Engineer: This site on the YdhG-like domain-containing protein from Demequina mixes aromatic rings and nonpolar strand residues with polar, charged loops. How does a binder cover the greasy parts while still giving the polar groups partners?

The target sequence is: MTHEEVERWMGHYDNPMKDVVQRIRQIILASDDRIEETIKWSTPTFTYKGNLASFFPKSTHHATLMFHEGALIPGTFRHLEGSGKEGRAMKIVSIAEAEERRDEINAIVQAWIAWKDGASTAS

The starting 78-residue minibinder is: GEEEEREERLRLQSEILSIHIDAMVLLKKVADQDEEAKRRIEEVWDIMAQAESGELEVVREAYRRALSLRERVAKYAQ

The predicted pose of the binder on its target:
Amino acid sequence: MTHEEVERWMGHYDNPMKDVVQRIRQIILASDDRIEETIKWSTPTFTYKGNLASFFPKSTHHATLMFHEGALIPGTFRHLEGSGKEGRAMKIVSIAEAEERRDEINAIVQAWIAWKDGASTAS
Amino acid sequence: GEEEEREERLRLQSEILSIHIDAMVLLKKVADQDEEAKRRIEEVWDIMAQAESGELEVVREAYRRALSLRERVAKYAQ
Repeated sequence: MTHEEVERWMGHYDNPMKDVVQRIRQIILASDDRIEETIKWSTPTFTYKGNLASFFPKSTHHATLMFHEGALIPGTFRHLEGSGKEGRAMKIVSIAEAEERRDEINAIVQAWIAWKDGASTAS
Repeated sequence: GEEEEREERLRLQSEILSIHIDAMVLLKKVADQDEEAKRRIEEVWDIMAQAESGELEVVREAYRRALSLRERVAKYAQ
């Protein structure tokens, strides 16, 4: 259901950044098979015990990925932007840049999972 | 000059991004149950797209919309 839902959404996604969005999606899902995907707020959203990240669906010069709790994920992640207490974003302009960011995206995903697993067991 | 305009555009784009990330954090918490919040999320998407413009006046308008959105969603911070 959730993978089919995102596939259907991608099939109707008419945006110059579509291929970059697809590559980032592939990178996130390949990072760990516990990551799930769905549509929330009219956009692809990745989850594991909470909302990890969502795309800004109308961005046309970047594939923009919002990490809903990006400021709170343990670790240092050079390409997360933003100044608030909770959310961050990453902008990626090309497939080549998505691949350059692969290791950082993987590190964010793994830190998220570890953080959410620790919070779940610590209580 | 063009250099000053480019610097202003980039600064505004950064501020718009931060405003909208903060707005999404608030709006997502209520969107399942609040139709106004759903409309504001769509507005976030529209303003973010507008803010990608290379034209300073378009980005200035997106910034004015971002400030207005921030004011309208402040109630969800309560």

Analyst: It divides the job between two helices. Helix 1 lies against the target's strands and the loop around Gly87, while helix 2 meets the target's loops carrying Trp41 and Phe56 through His62. All structures and binding outcomes here are computed, with no experimental measurement behind them.

Engineer: Is predicted binding tighter or looser after E42L, in the binder's helix 2?

Analyst: Looser. Binder Glu42 hydrogen bonds to target Ser42, whereas leucine cannot make that bond and finds no lasting contact. The position appears to need a polar tip, and the starting design remains the current lead.

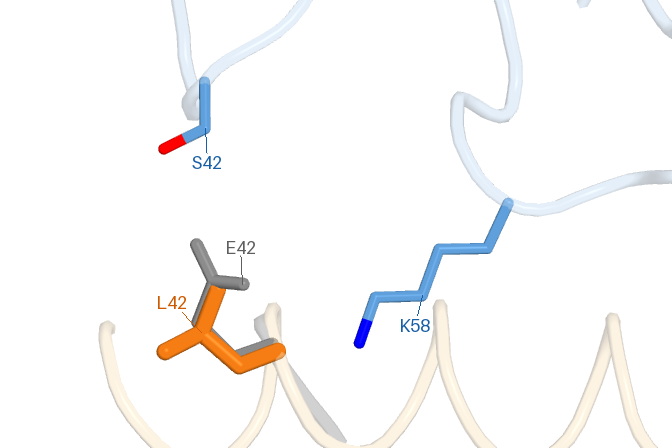
E42L beside target Ser42 and Lys58, with the old side chain gray, the new one orange and target residues blue. In every panel, a dashed line is a polar contact in that particular model; the text counts only contacts that most of the models share.

Engineer: I only have budget for variants predicted to improve binding. Does I21D/A31Q qualify?

Analyst: It doesn't; predicted binding drops sharply. Binder Ile21, in helix 1, rests against target Gly87, Arg88 and Ala89, while Ala31, in a binder loop, only grazes target Trp41. The variant cannot be placed reliably. Burying a charge at position 21 is a plausible cost, but this trial doesn't separate the substitutions.

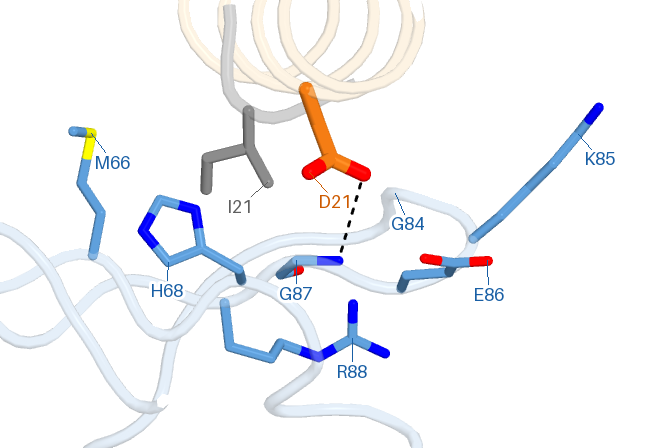
I21D among target Met66, His68 and the stretch from Gly84 to Arg88.

Engineer: Would you expect I21W/W45Y to loosen the binder's hold?

Analyst: Yes, the modelled hold loosens greatly. Binder Trp21 keeps target Gly87 and Arg88 but trades Ala89 for Met66 and Phe67. In helix 2, Tyr45 preserves the hydrogen bond to target Trp41's backbone and the packing against Phe56, Pro57 and Lys58, but loses Thr43. Binder Ser18, Met24 and Val25 also lose contacts, which suggests that helix 1 is displaced.

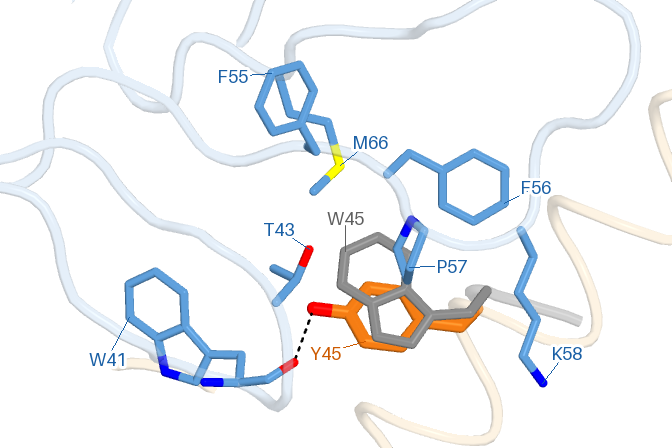
W45Y with target Trp41, Thr43, Phe56, Pro57 and Lys58.

Engineer: Could D22G/I41E weaken the interaction?

Analyst: Yes, it is predicted to weaken it severely, leaving no dependable bound arrangement. In the current lead, Asp22 of helix 1 merely brushes target Gly84, and Ile41 of helix 2 sits against target Trp41. Glycine can destabilize a helix, and glutamate is a poor partner for an aromatic face, so either could be responsible.

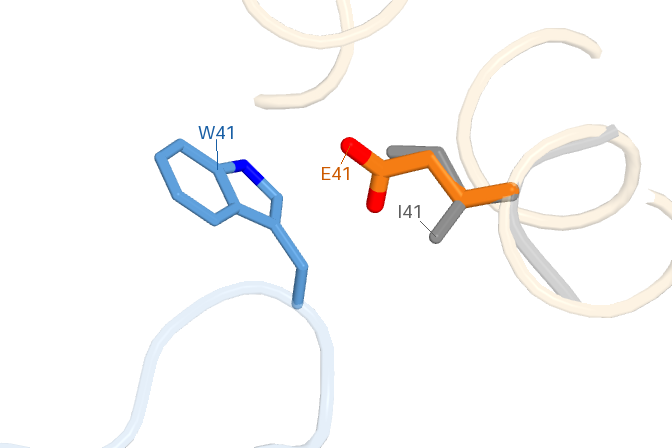
I41E near target Trp41, with the variant overlaid on the earlier design's pose.

Engineer: Is the I41L variant a stronger or weaker binder than the current lead?

Analyst: Much weaker, by prediction. Leucine still touches target Trp41, but binder Trp45 loses its bond to that residue's backbone. Binder Ile21 also parts from target Ala89, and binder Val25 from target Glu86. Leucine differs from isoleucine only in branching, so I infer that shape here affects how both helices sit.

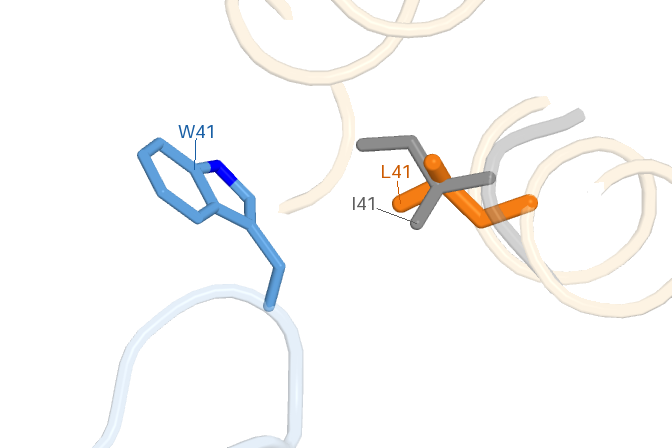
I41L next to target Trp41.

Engineer: Does E52D reduce binding?

Analyst: No, it increases predicted binding and becomes the current lead. In helix 2, Glu52 hydrogen bonds to target Ser59 and His61 and to the backbone of Thr60 and His61. Aspartate gives up Ser59 but keeps the other bonds, adds one to His62, and engages His61 through its own backbone. The shorter side chain seems to fit the carboxylate to this loop with less flexibility to lose.

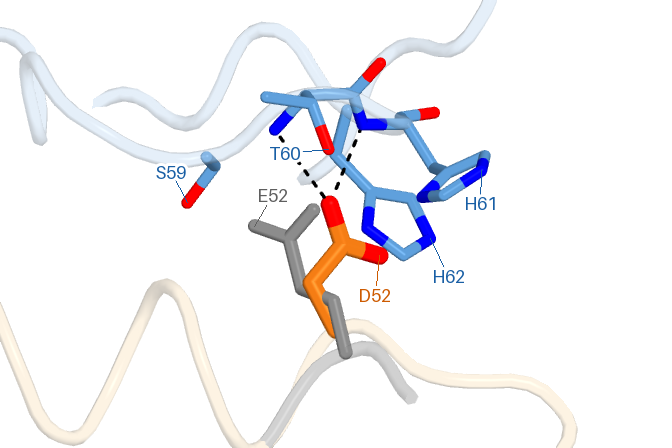
E52D at the target loop of Ser59, Thr60, His61 and His62.

Engineer: With Asp52 carried forward, tighter or looser after I41Y?

Analyst: Far looser in the prediction. Binder Ile41 leans on target Trp41, but the tyrosine variant has no trustworthy placement. The ring may be too bulky, which fits the sensitivity to shape seen with leucine.

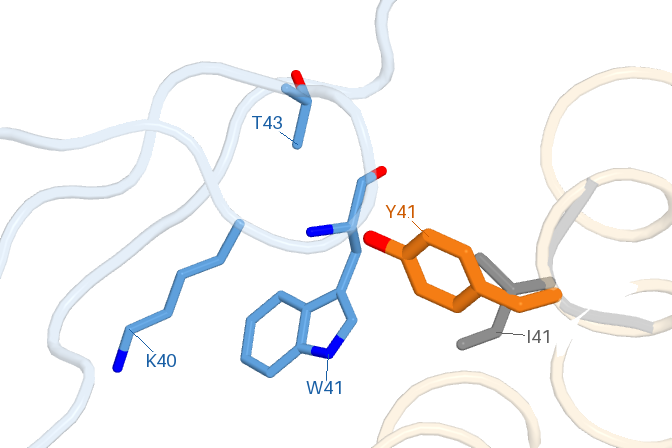
I41Y near target Lys40, Trp41 and Thr43, overlaid on the earlier design's pose.

Engineer: Does I21R/D22V earn a place in a budget reserved for better binders?

Analyst: It doesn't; computed binding falls steeply, and the new contacts are uncertain. Arginine puts a long, charged chain where binder Ile21 meets target Gly87 through Ala89. Valine, a mediocre helix former, replaces an aspartate that hardly reaches target Gly84. Both could contribute.

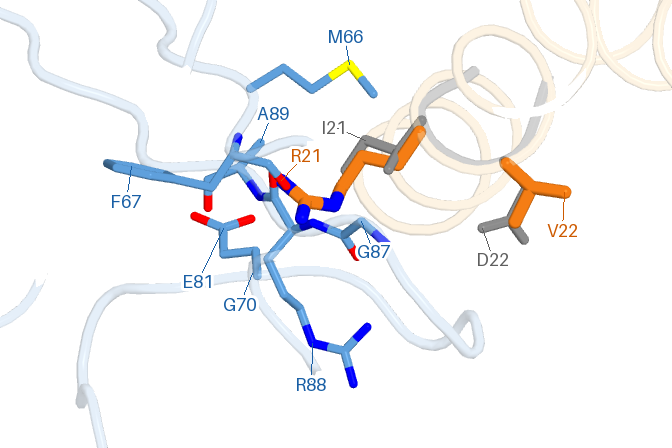
I21R/D22V near target Met66, Glu81 and Gly87 through Ala89, overlaid on the earlier design's pose.

Engineer: Would you expect L17F to loosen the hold?

Analyst: Yes, the expected loss is large. Binder Leu17, in helix 1, nestles among target Phe56, Glu81 and Ala89. With phenylalanine, no convincing complex emerges. The space probably accommodates a branched aliphatic chain more easily than a broad, rigid ring.

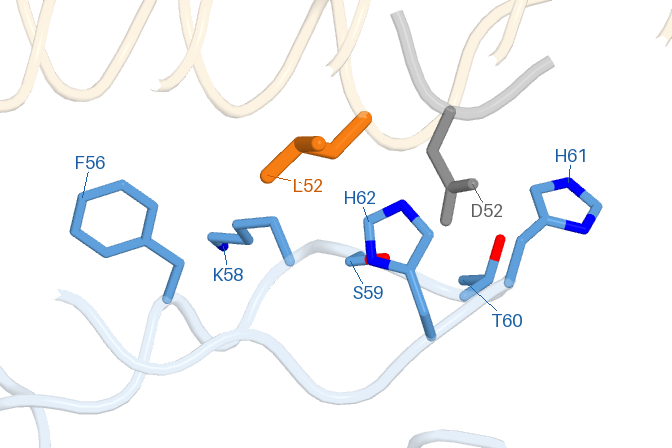
D52L beside target Phe56 and Lys58 through His62.



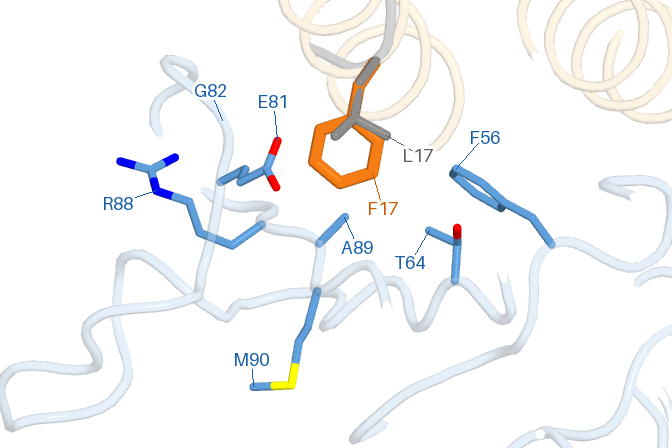
L17F among target Phe56, Thr64, Glu81 and Ala89, overlaid on the earlier design's pose.

Engineer: The trial just before L17F is S18L/D52L, made on the same lead. Could that pair weaken the interaction?

Analyst: Yes, the predicted weakening is drastic, with no settled binding geometry. Binder Ser18, in helix 1, hydrogen bonds to the backbone of target Ser83, and binder Asp52 bonds to the target's His61 loop. Leucine side chains can do neither job, though the cost of each loss is unresolved.

Engineer: Is D46E stronger or weaker than the current lead?

Analyst: Neither; it is modelled about on par and isn't kept. Either acid at this helix 2 position forms a salt bridge with target Lys58, whose flexible chain presumably absorbs the difference in reach.

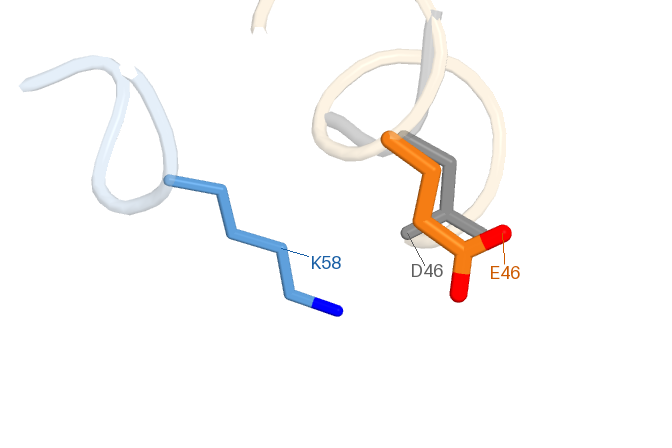
D46E beside target Lys58.

Engineer: Does I21W alone reduce binding?

Analyst: Yes, it reduces predicted binding heavily. The fit of binder Ile21 against target Gly87, Arg88 and Ala89 gives way to a complex too uncertain to interpret. Tryptophan is therefore damaging without W45Y, probably because the helix lies too close to the target here to admit such a large ring.

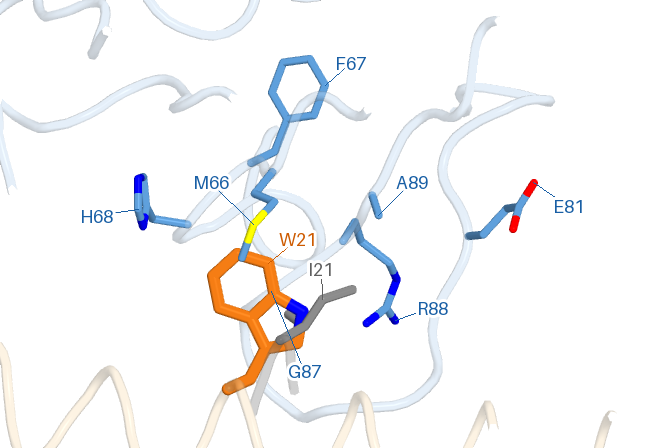
I21W among target Met66, Phe67, His68 and Gly87 through Ala89.

Engineer: Tighter or looser after M48Q?

Analyst: Tighter, as computed, so it joins Asp52 in the current lead. Both methionine and glutamine at this helix 2 position lie against target Phe56. Elsewhere, binder Leu17 gains target Lys91, binder His20 gains target Phe56, and binder Asp52 bonds to target Ser59 while losing its packing against His61. The binder may settle a little differently, but the local contact doesn't explain the gain.

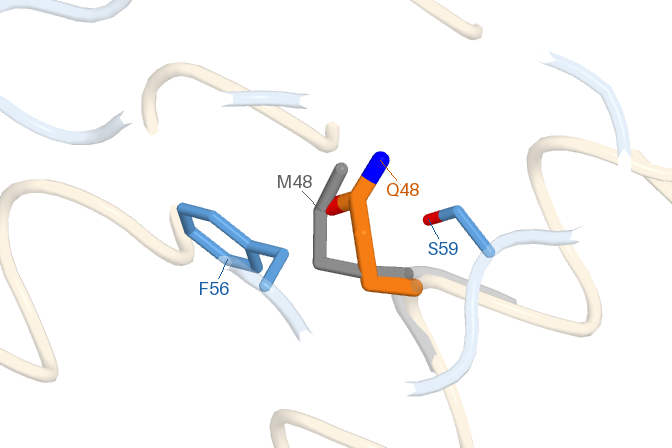
M48Q with target Phe56 and Ser59.

Engineer: If I pay only for improvements, does K28A/D46T qualify?

Analyst: It qualifies; predicted binding rises, and both substitutions carry forward. In helix 1, Ala28 keeps touching target Trp41 but gives up lysine's packing and hydrogen bond with target His68. Binder Thr46 replaces the salt bridge to target Lys58 with a hydrogen bond, and binder Lys29 gains a salt bridge to target Glu86. That new pairing may help, but neither substitution can take the credit alone.

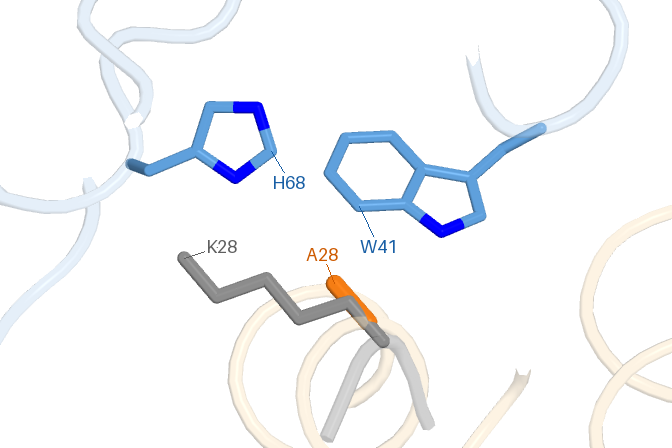
K28A beside target Trp41 and His68.

Engineer: Would you expect W45Y/T46D to loosen the hold?

Analyst: No, the modelled hold is about unchanged, so the current lead stays. Binder Tyr45 again loses target Thr43 but retains tryptophan's other contacts. Binder Asp46 restores the salt bridge to target Lys58, binder Glu42 also pairs with that lysine, and binder Met24 reaches target Phe56. Tyrosine looks tolerable in this combination, although gains could be masking a loss.

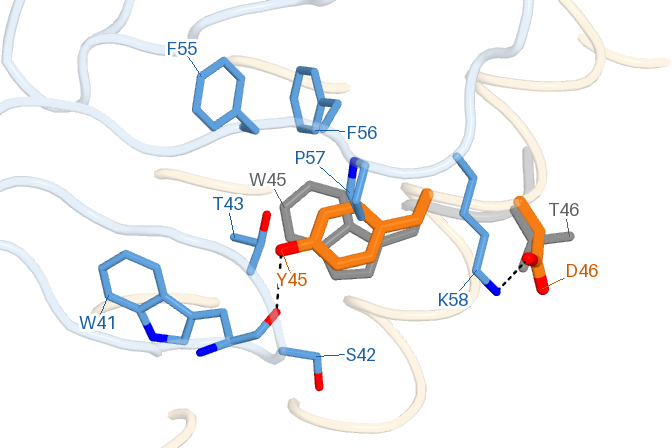
W45Y/T46D with target Trp41 through Thr43 and Phe55 through Lys58.

Engineer: Could E42Q/E61D weaken the interaction?

Analyst: Unlikely; it is predicted to stay similar, and the pair isn't adopted. Binder Gln42 keeps the hydrogen bond to target Ser42. Binder position 61, in helix 3, has no persistent contact either way, and binder Asp52 loses its packing against target Ser59. Set beside E42L, this suggests hydrogen bonding matters more than charge at position 42.

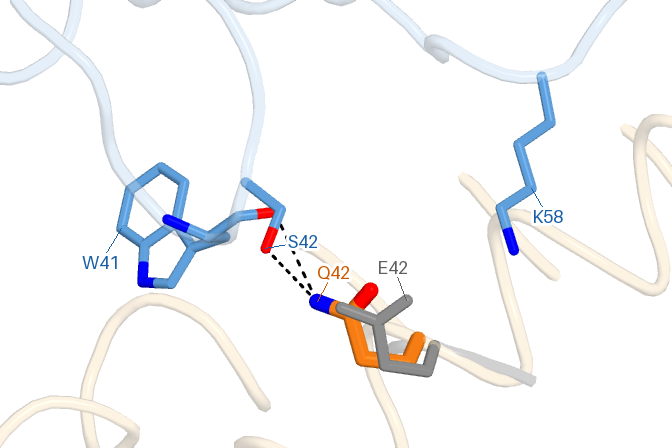
E42Q near target Trp41, Ser42 and Lys58.

Engineer: Is I21A/A28M a stronger or weaker binder than the current lead?

Analyst: Far weaker, according to the prediction. Binder Ala21 retains target Gly87 but no longer reaches Arg88 or Ala89. Binder Met28 keeps target Trp41 and adds His68. The lost packing at position 21 is a likely cause, though a cost from methionine cannot be excluded.

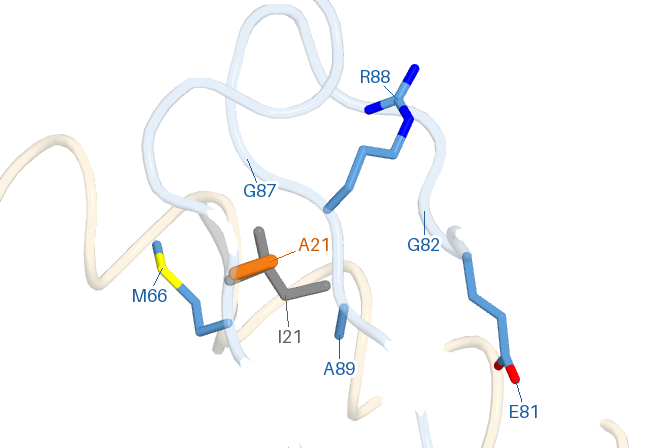
I21A facing target Met66, Gly87, Arg88 and Ala89.

Engineer: Does V25K reduce binding?

Analyst: Yes, computed binding declines. Binder Val25, in helix 1, rests on target Glu86. Lysine keeps that contact and forms salt bridges with target Glu69 and Glu86, while binder Ile21 and Met24 gain some packing. However, binder Lys29 loses its bridge to Glu86, and binder Leu17 and Asp52 lose packing against target Lys91 and Ser59, respectively. The new lysine may be competing for an acid that already has a partner.

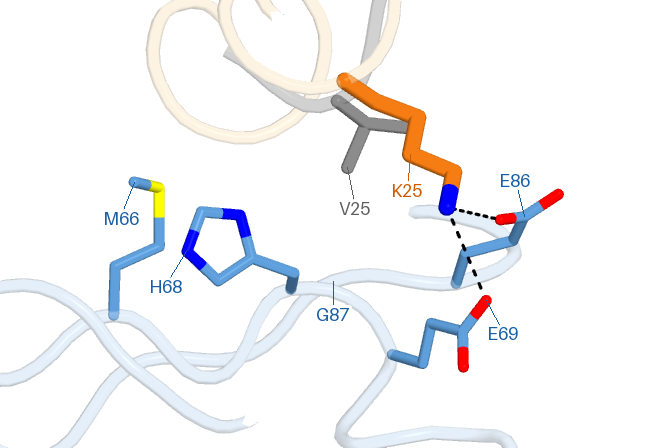
V25K near target His68, Glu69 and Glu86.

Engineer: Which design comes out best overall?

Analyst: The one carrying K28A/D46T/M48Q/E52D. It is predicted to bind far better than the start, and its interface is modelled with confidence.

Its sequence is: GEEEEREERLRLQSEILSIHIDAMVLLAKVADQDEEAKRRIEEVWTIQAQADSGELEVVREAYRRALSLRERVAKYAQ

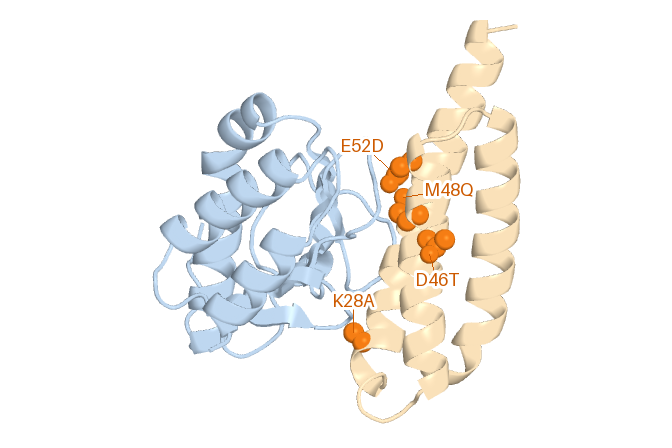
The whole final complex, with the target pale blue, the binder pale orange and the side chains that differ from the start as orange spheres.

Engineer: So what does this target want from a binder?

Analyst: The predictions favor closely fitted aliphatic side chains: binder Leu17 against target Phe56 and Ala89, binder Ile21 against target Gly87 through Ala89, and binder Ile41 against target Trp41. An aromatic residue at binder position 45 covers target Phe56 through Lys58 and bonds to the Trp41 backbone.

Around that core, they favor polar partners for the loops. Binder Asp52 serves target Ser59 and His62, binder Ser18 serves target Ser83, and glutamate or glutamine at position 42 serves target Ser42. Glutamine is preferred to methionine at 48. Binder Ala28 and Thr46 are favored as a pair, with Thr46 meeting target Lys58 and binder Lys29 bridging to target Glu86.

They argue against aromatic rings at binder positions 17, 21 and 41, even leucine at 41, a nonpolar tip at 42, and lysine at 25. Charge at 21 or 41, alanine at 21, and leucine at 18 or 52 also look risky, though that evidence comes only from paired substitutions.